# Antibody contacts with a methyltransferase DNA-binding domain

The target is a methylated-DNA-[protein]-cysteine S-methyltransferase DNA binding domain-containing protein from Actinomycetes.

Target sequence: MASNDDYAESVLSVVERIPPGRVMTYGAIAEYLGAGGPRQVGSVMSHYGGPVPWHRVVNASGRVVPGHEQEALRRLREEGTPLRGDRVNLREALWWPDESDR

Starting antibody Fv, each chain numbered sequentially: VH: QVQLVQSGAEVKKPGASVKVSCKAFGYTFTSHSIHWVRQAPGQGLEWVGWITPPNGKTNYAQKFQGRVTMTRDTSISTAYMELSRLRSDDTAVYYCARNQPTYIGLDIWGQGTMVTVSS VL: DIQMTQSPSSVSASVGDRVTIACRASESVDDDLNWYQQRPGKAPQLLIYAASSLESGVPSRFSGSGSGTDFTLTINSLQPEDFATYYCQQNDDLPRTFGGGTKLEIK

Predicted structure:
């Protein structure tokens, strides 16, 4: 079983790979890692997300992190991320790491 | 069209194993996780686990840990669930379902595979 | 494990009626709550995700509400195809857990 530090590192490693103009949801990160859920990913981002592109992580409805909306939206706009108002257009912007076990 | 097609019904004796397949059509198989859910006759839904096809990572409900193995073959867009040491209370319909990565929700389900375990 | 309790376990209603189905979680799941419909002999189908968001192609007579521990599925003006079993499911934590189901029958 991975420690809290190991899980946090796994989450941050995925977030660092999200390209500019693309996003992941908290739930999608957990599904990709095979561990945790939106709650656990959100906790990692809250405690350790400062040095990673945290603005590229949004919830299931495309909302950016609460309390940092203006800055997150500013960064997303600068990166050309598809938006509809103050929400990310997930159908166009969702990134999922598509590496295979080859 | 997007769909998941499962292998046919199985009849097994206690102690045996069963392997159910789930073939994906109409979408990029590695872009979504696959969940397995079962339903005993006349009962509710029970989550068994999931697999993430691009990396093969799995998560199993504790009840099935040690008896279930989920795998996939990305070259044929197929997920598998194998359940070992079968007992009569494993009799159920087993579904595979695709999770939508924009939200956590099982948006496409296979038709179900009936597994009957009887002596 | 987060326990999901649905009520009622069954309800009889007529076409045109309004029906409300409740789901309660044993601890907060925020809005990470889905609703599924299962018609007899068929696989479940997703109706509502994130507590209140309608899945594509689902009629607007379905709505979901709630947050935290208490959630509601409402069906306005029942149609013949709505007679089915409804399940809530939390996806906030592992294992994913379903409610026991609510069977909606024709009166």
């Amino acid at each position: 079983m991975a420690s809290n530090d190991d899980y946090a590192e796994s989450v941050l490693s995925v977030v660092e790979r999200i390209p500019p103009g693309r996003v992941m949801t908290y739930g999608a990160i957990a599904e990709y890692l095979g561990a945790g859920g939106p709650r656990q990913v959100g906790s990692v981002m809250s405690h350790y997300g400062g040095p990673v592109p945290w603005h590229r992580v949004v919830n299931a409805s495309g909302r950016v992190v609460p309390g940092h909306e203006q800055e997150a939206l500013r960064r997303l706009r600068e990166e050309g991320t598809p938006l509809r108002g103050d929400r990310v257009n997930l159908r166009e912007a969702l990134w999922w790491p598509d590496e295979s076990d080859r | 069209q997007v769909q998941l097609v499962q292998s046919g019904a199985e009849v097994k004796k206690p102690g045996a194993s069963v392997k159910v397949s789930c073939k994906a059509f109409g979408y990029t198989f590695t872009s979504h996780s696959i969940h397995w859910v079962r339903q005993a006759p006349g009962q509710g839904l029970e989550w068994v686990g999931w697999i993430t096809p691009p990396n093969g990572k799995t998560n199993y409900a504790q009840k099935f840990q040690g008896r279930v193995t989920m795998t996939r073959d990305t070259s044929i867009s197929t997920a598998y669930m194998e359940l070992s040491r079968l007992r009569s209370d494993d009799t159920a319909v087993y579904y595979c379902a695709r999770n939508q990565p924009t939200y956590i929700g099982l948006d496409i389900w296979g038709q179900g595979t009936m597994v009957t375990v009887s002596s | 494990d987060i326990q999901m309790t649905q009520s009622p376990s069954s309800v009889s209603a007529s076409v045109g009626d309004r029906v409300t189905i409740a789901c309660r979680a044993s601890e907060s799941v925020d809005d990470d709550l889905n609703w599924y419909q299962q018609r007899p002999g068929k696989a479940p189908q997703l109706l509502i995700y994130a507590a209140s968001s309608l899945e594509s192609g689902v009629p607007s007579r379905f709505s979901g509400s709630g947050s935290g521990t208490d959630f509601t599925l409402t069906i306005n003006s029942l149609q013949p195809e709505d007679f089915a079993t409804y399940y809530c499911q939390q996806n906030d934590d592992l294992p994913r857990t379903f409610g026991g189901g609510t069977k909606l029958e024709i009166k």

All structures and binding effects here are computed predictions, not laboratory measurements.

## Around target Tyr32, Trp96 and Arg39

The first mutant has arginine in place of heavy Asn55, which hydrogen-bonds to the target's Tyr32 backbone, and alanine in place of heavy Pro101, which contacts target Thr25, Leu94 and Trp96. Together they leave predicted binding basically as it was, so the starting design stays. Both positions largely let go, but the pose shifts and heavy Asn99 and Tyr103 reach target Glu31, perhaps compensating.

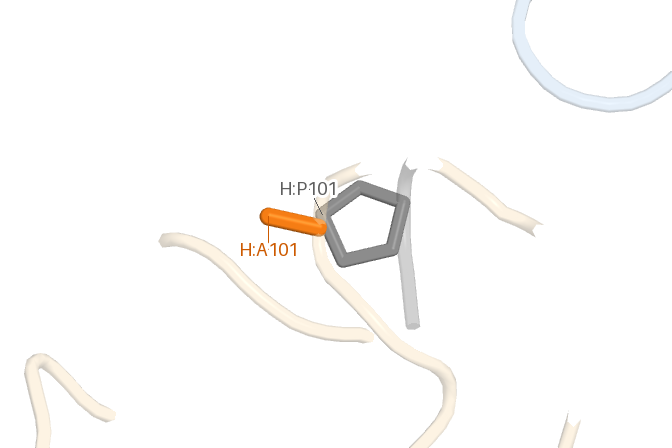
Alanine in place of heavy Pro101, old side chain gray and new orange, with no target residue (blue elsewhere) near enough to draw. Each close-up shows one of several predicted models, with close polar atoms joined by dashes; the description keeps to bonds found in a majority of the models.

Next comes leucine in place of heavy Thr58, which grazes target Gly34, with tyrosine in place of light Glu27, which salt-bridges target Arg39. The predicted outcome is essentially unchanged affinity, and neither is kept. Tyrosine lies against the arginine, possibly making up for the lost charge pair.

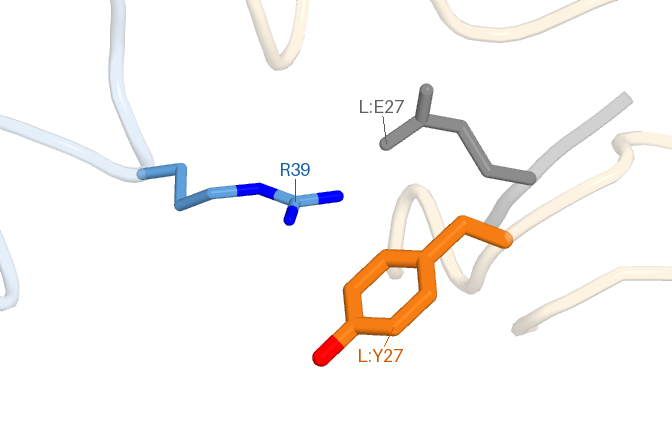
Tyrosine in place of light Glu27, beside target Arg39.

Lysine in place of heavy Ser31, which brushes target Trp96, accompanies isoleucine in place of heavy Pro54, which rests on target Tyr32. The model suggests higher affinity, and both carry forward. Lysine makes only glancing contact, while isoleucine extends to target Asp98 and Glu99. That broader packing may help, though this pair cannot separate the contributions.

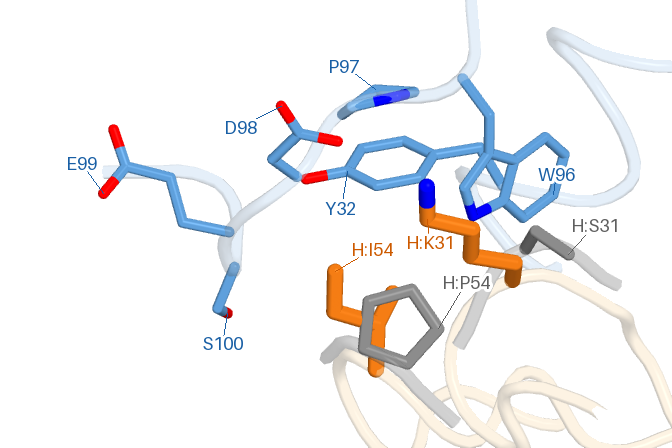
Isoleucine in place of heavy Pro54 and lysine in place of heavy Ser31, near target Tyr32 and Trp96 through Ser100.

Tyrosines now go in place of heavy Thr52, which bonds to the target's Glu31 backbone and touches its Tyr32, and heavy Pro101, against target Leu94 and Trp96. This mutant is expected to bind less tightly and is dropped. Both rings find packing, but the threonine's bond disappears and heavy Ile54 loses contacts, suggesting crowding.

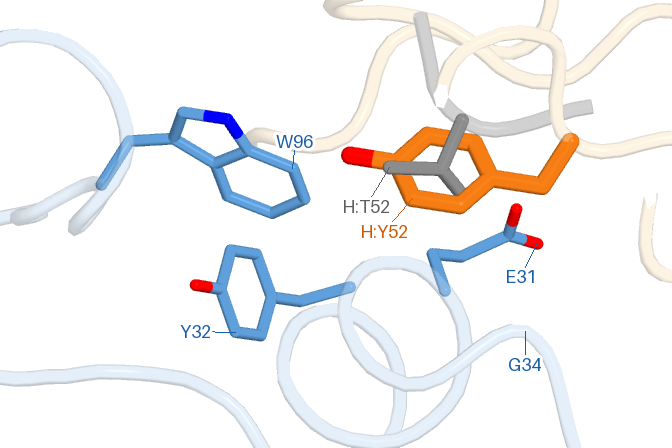
Tyrosine in place of heavy Thr52, with target Glu31, Tyr32 and Trp96.

## The target's glycine-rich loop and its flanks

Leucine in place of heavy Thr58, still grazing target Gly34, returns with tyrosine in place of light Leu94, which covers target Gly36. In modelled binding, this mutant is about unchanged, and it is set aside. Both new residues merely skim those glycines, which probably offer larger side chains little to grip.

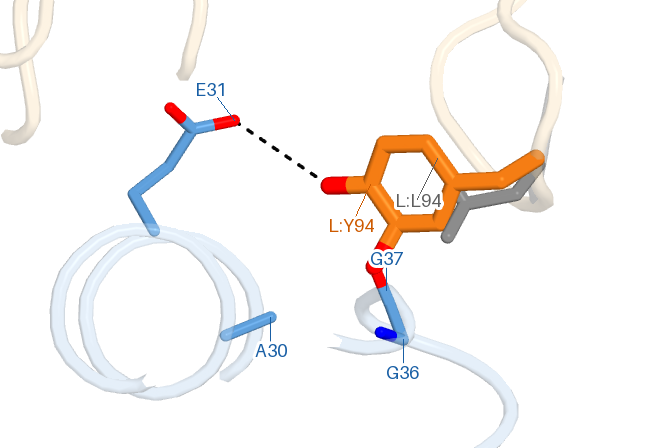
Tyrosine in place of light Leu94, near target Gly36 and Gly37.

Leucines go in place of heavy Lys57, which lies on target Leu33, and light Asp32, at the edge of target Pro38 and Ala60. The prediction is weaker binding than the best design so far, so neither stays. The leucines meet target Leu33 and Pro38, and the contacts do not explain the loss.

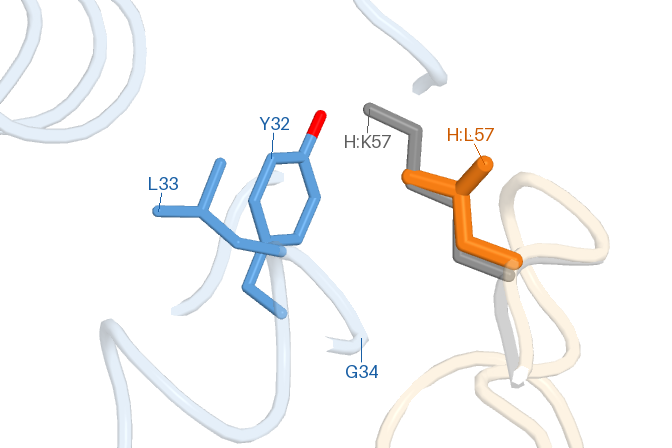
Leucine in place of heavy Lys57, beside target Tyr32, Leu33 and Gly34.

Glycine in place of heavy Ser33, a hydrogen-bond partner of target Glu31, comes with serine in place of light Asp93, which salt-bridges target Arg39 and bonds to target Gln40. What this does is reduce predicted binding, and both are discarded. Those bonds vanish, as does the salt bridge from light Arg96 to target Glu31. A new bond from heavy Asn99 to that glutamate apparently cannot compensate.

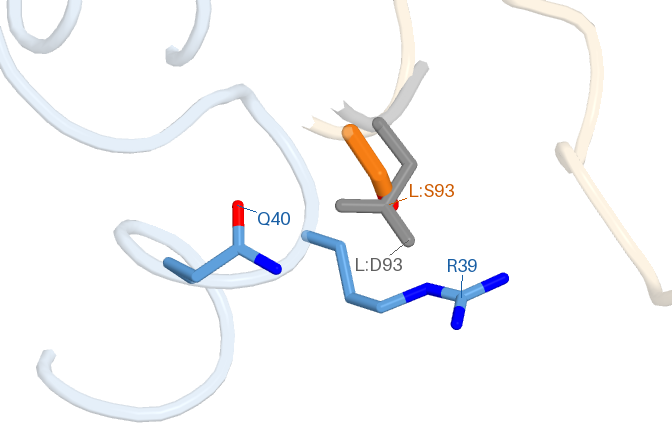
Serine in place of light Asp93, with target Arg39 and Gln40.

## The heavy-chain loops over target Thr25 to Leu33

Serines go in place of heavy Thr102, against target Leu90, and heavy Ile104, against target Gly27 and Glu31. The predicted outcome is a gain of affinity, making this the best design so far. Heavy Ser102 touches target Leu90 and Leu94, heavy Ser104 scarcely reaches the helix, and heavy Pro101 settles on target Ala28. Less bulk may let the loop seat better.

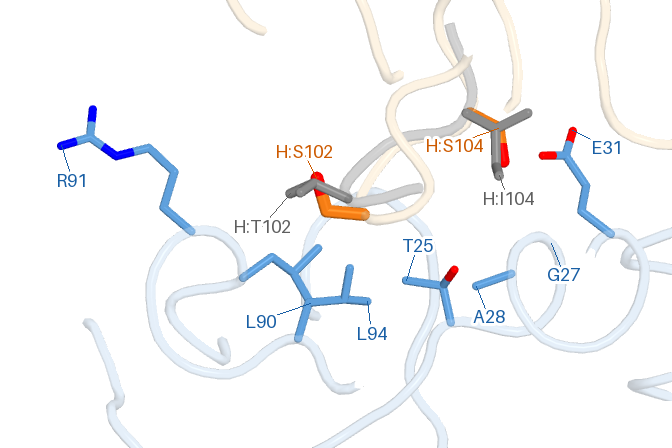
Serines in place of heavy Thr102 and Ile104, near target Gly27, Ala28, Leu90 and Leu94.

Asparagine in place of heavy Lys57 alters the contact with target Leu33. The model leaves affinity about where it was, so lysine stays. Asparagine bonds to that leucine's backbone while heavy Asn59 loses its bond to target Gly34, plausibly an even trade.

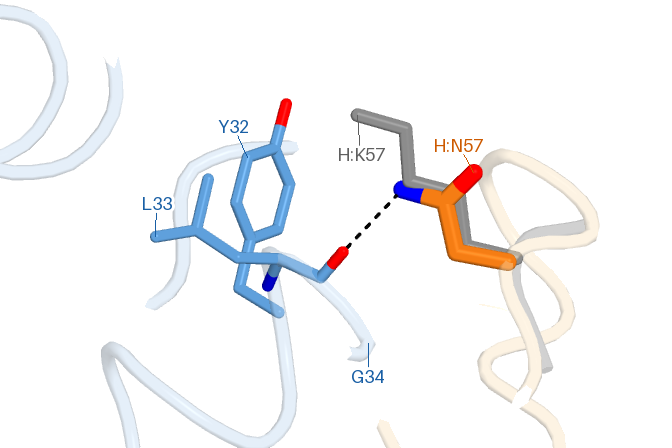
Asparagine in place of heavy Lys57, beside target Leu33 and Gly34.

Leucine in place of heavy Thr30, whose backbone bonds to target Trp96, joins tryptophan in place of heavy Lys57, on target Leu33. The antibody is expected to bind far less tightly, and both are rejected. Tryptophan keeps the packing, but the backbone bond goes. The first mutant lost that bond without net cost, so poorly accommodated bulk may matter more.

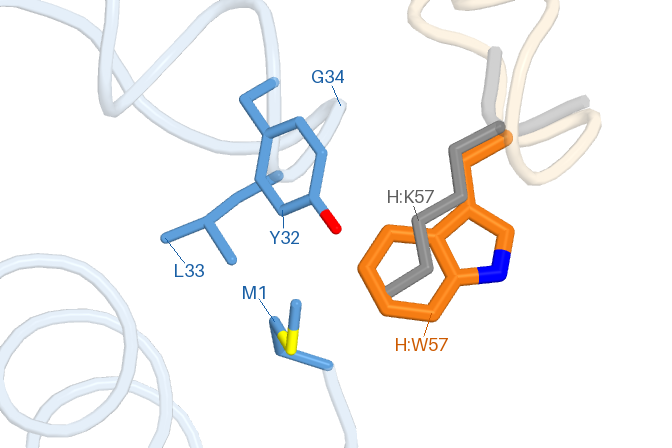
Tryptophan in place of heavy Lys57, with target Met1, Tyr32, Leu33 and Gly34.

Glycine goes in place of heavy Asn99, which leans on target Glu31. Binding-wise, the mutant is predicted to be much the same, and it is not kept. Glycine hardly reaches the glutamate, suggesting that this packing contributes little.

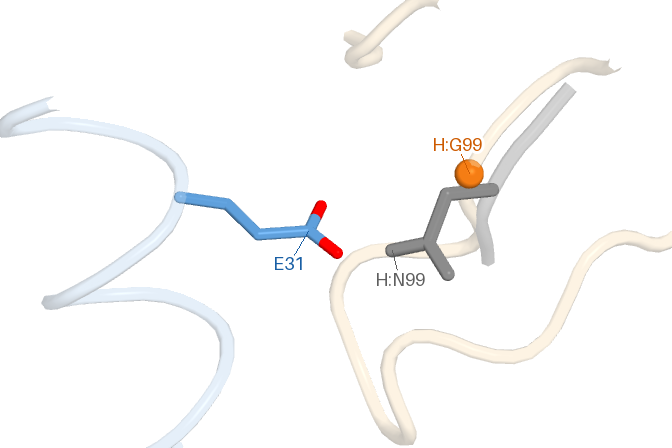
Glycine in place of heavy Asn99, near target Glu31.

Threonine in place of heavy Ser102, against target Leu90 and Leu94, restores the original residue. In the model it seems to bind about as strongly as the best design so far, which retains serine. Both leucine contacts persist, pointing to heavy Ser104 as the source of the earlier gain.

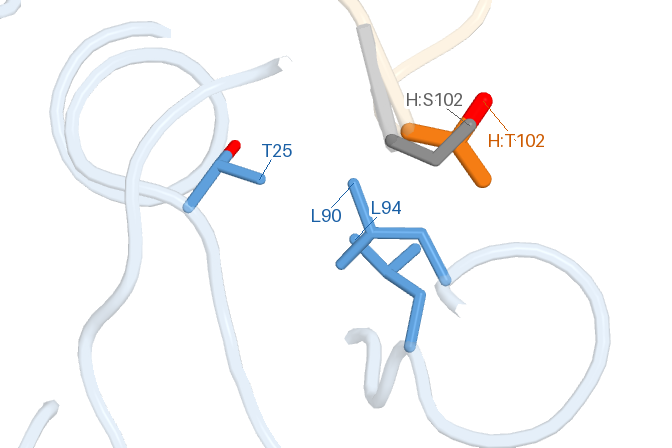
Threonine in place of heavy Ser102, with target Thr25, Leu90 and Leu94.

## Across target Glu31, Pro38 and Trp96

Glycine in place of heavy Asn55, which bonds to the target's Tyr32 backbone and touches its Ser100, accompanies alanine in place of light Asp32, just reaching target Pro38 and Ala60. The pair reduces predicted binding and is dropped. Neither new residue holds a contact, and heavy Thr52 and Ile54 lose interactions too. Glycine may loosen that loop, although both mutants replacing light Asp32 fare worse.

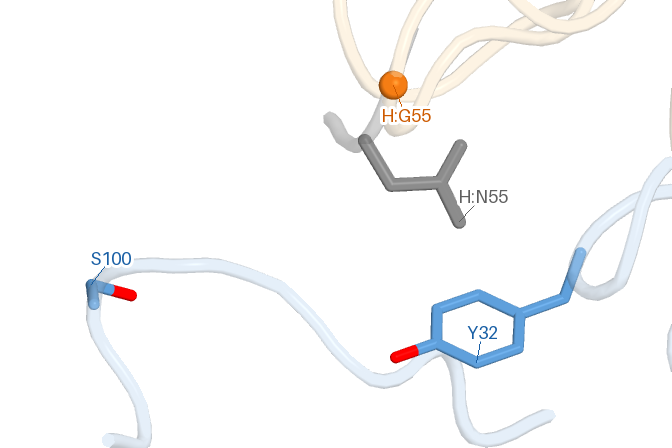
Glycine in place of heavy Asn55, near target Tyr32 and Ser100.

Serine in place of heavy Lys31, now resting on target Trp96, is another reversion. The prediction is no appreciable change in affinity, and lysine remains. Serine only brushes the ring, so heavy Ile54 probably supplied that pair's earlier benefit.

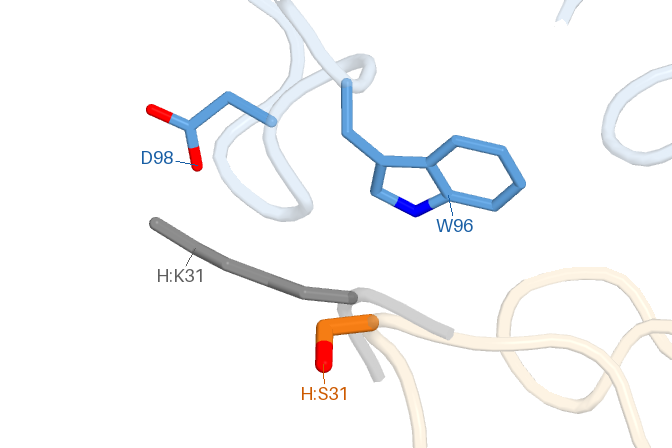
Serine in place of heavy Lys31, beside target Trp96 and Asp98.

Tyrosines go in place of heavy Ser104, which skims target Gly27 and Ala28, and light Asp31, which grazes target Ser61. The model suggests far lower affinity, and neither is retained. Light Tyr31 finds no lasting partner, heavy Tyr104 presses on target Gly27, Glu31 and Pro38, and heavy Asn59 loses its bond to target Gly34. This fits a preference for a small residue at heavy 104, though the lost aspartate could also matter.

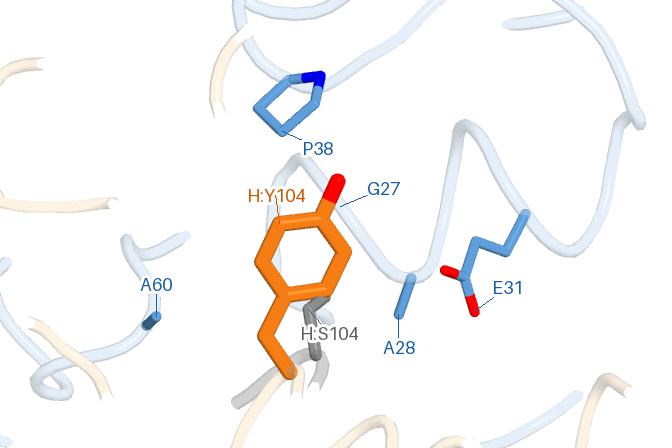
Tyrosine in place of heavy Ser104, with target Gly27, Glu31 and Pro38.

Tryptophan goes in place of light Glu27, a salt-bridge partner of target Arg39. The antibody is expected to bind about as tightly, and glutamate stays. The ring makes little contact, so this bridge looks dispensable, perhaps because light Asp92 and Asp93 lie near the same arginine.

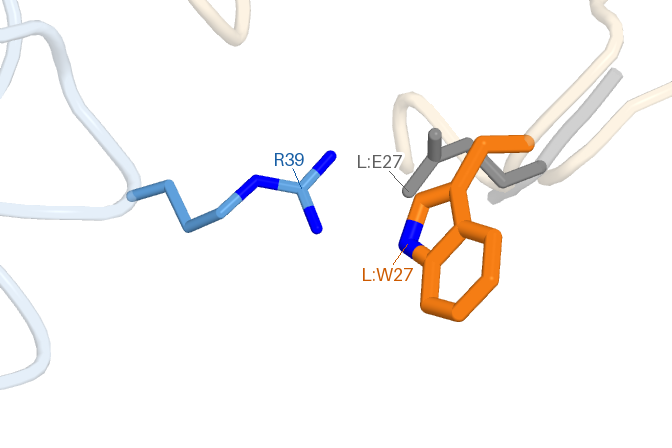
Tryptophan in place of light Glu27, beside target Arg39.

Arginine goes in place of heavy Trp50, which lies over target Glu31 and Gly34. Predicted binding improves, and the change is kept. Arginine salt-bridges the glutamate and hydrogen-bonds to the target's Gly36 backbone. Neighbouring heavy-chain residues give up packing on target Tyr32 and gain contacts with target Leu33 and Gly34. A long, positive hydrogen-bond donor plausibly suits a carboxylate beside exposed backbone.

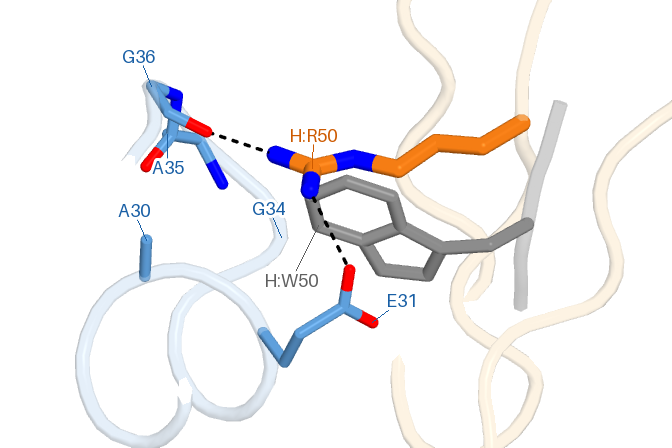
Arginine in place of heavy Trp50, with target Glu31, Gly34 and Gly36.

## The whole interface

The overall best design carries heavy Lys31, Arg50, Ile54, Ser102 and Ser104 with the original light chain. It is predicted to bind far better than the start, through a confidently modelled interface.

Final sequence: VH: QVQLVQSGAEVKKPGASVKVSCKAFGYTFTKHSIHWVRQAPGQGLEWVGRITPINGKTNYAQKFQGRVTMTRDTSISTAYMELSRLRSDDTAVYYCARNQPSYSGLDIWGQGTMVTVSS VL: DIQMTQSPSSVSASVGDRVTIACRASESVDDDLNWYQQRPGKAPQLLIYAASSLESGVPSRFSGSGSGTDFTLTINSLQPEDFATYYCQQNDDLPRTFGGGTKLEIK

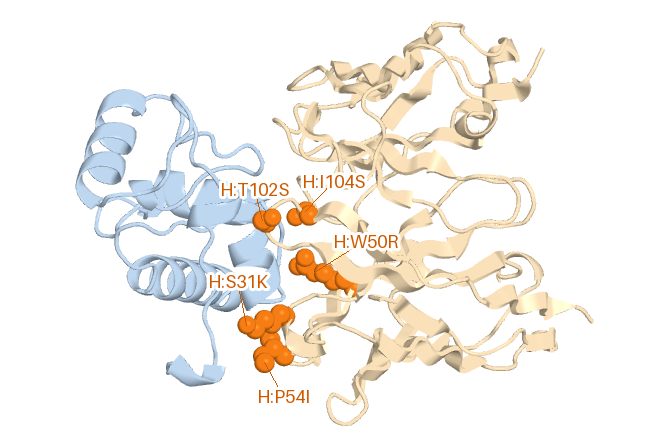
The final complex, target pale blue and antibody pale orange, with changed side chains as orange spheres.

The predictions favor positive and hydrogen-bonding partners around target Glu31: arginines at heavy 50 and light 96, and serine at heavy 33. Acidic light-chain residues meet the target's positive charges, with light Asp92 and Asp93 at target Arg39 and light Asp30 and Asp31 at target Arg63, while light Glu27 is replaceable. The model also appears to prefer a branched hydrophobic residue at heavy 54 and a small one at heavy 104, leaving heavy Pro101 against target Ala28 and Trp96.

The predictions argue against large rings at heavy 52 or 104, bulky hydrophobic residues at heavy 30 or 57, and removing heavy Ser33 or light Asp31, Asp32 or Asp93. All these cautions come from paired changes, so the cost of each alone remains uncertain.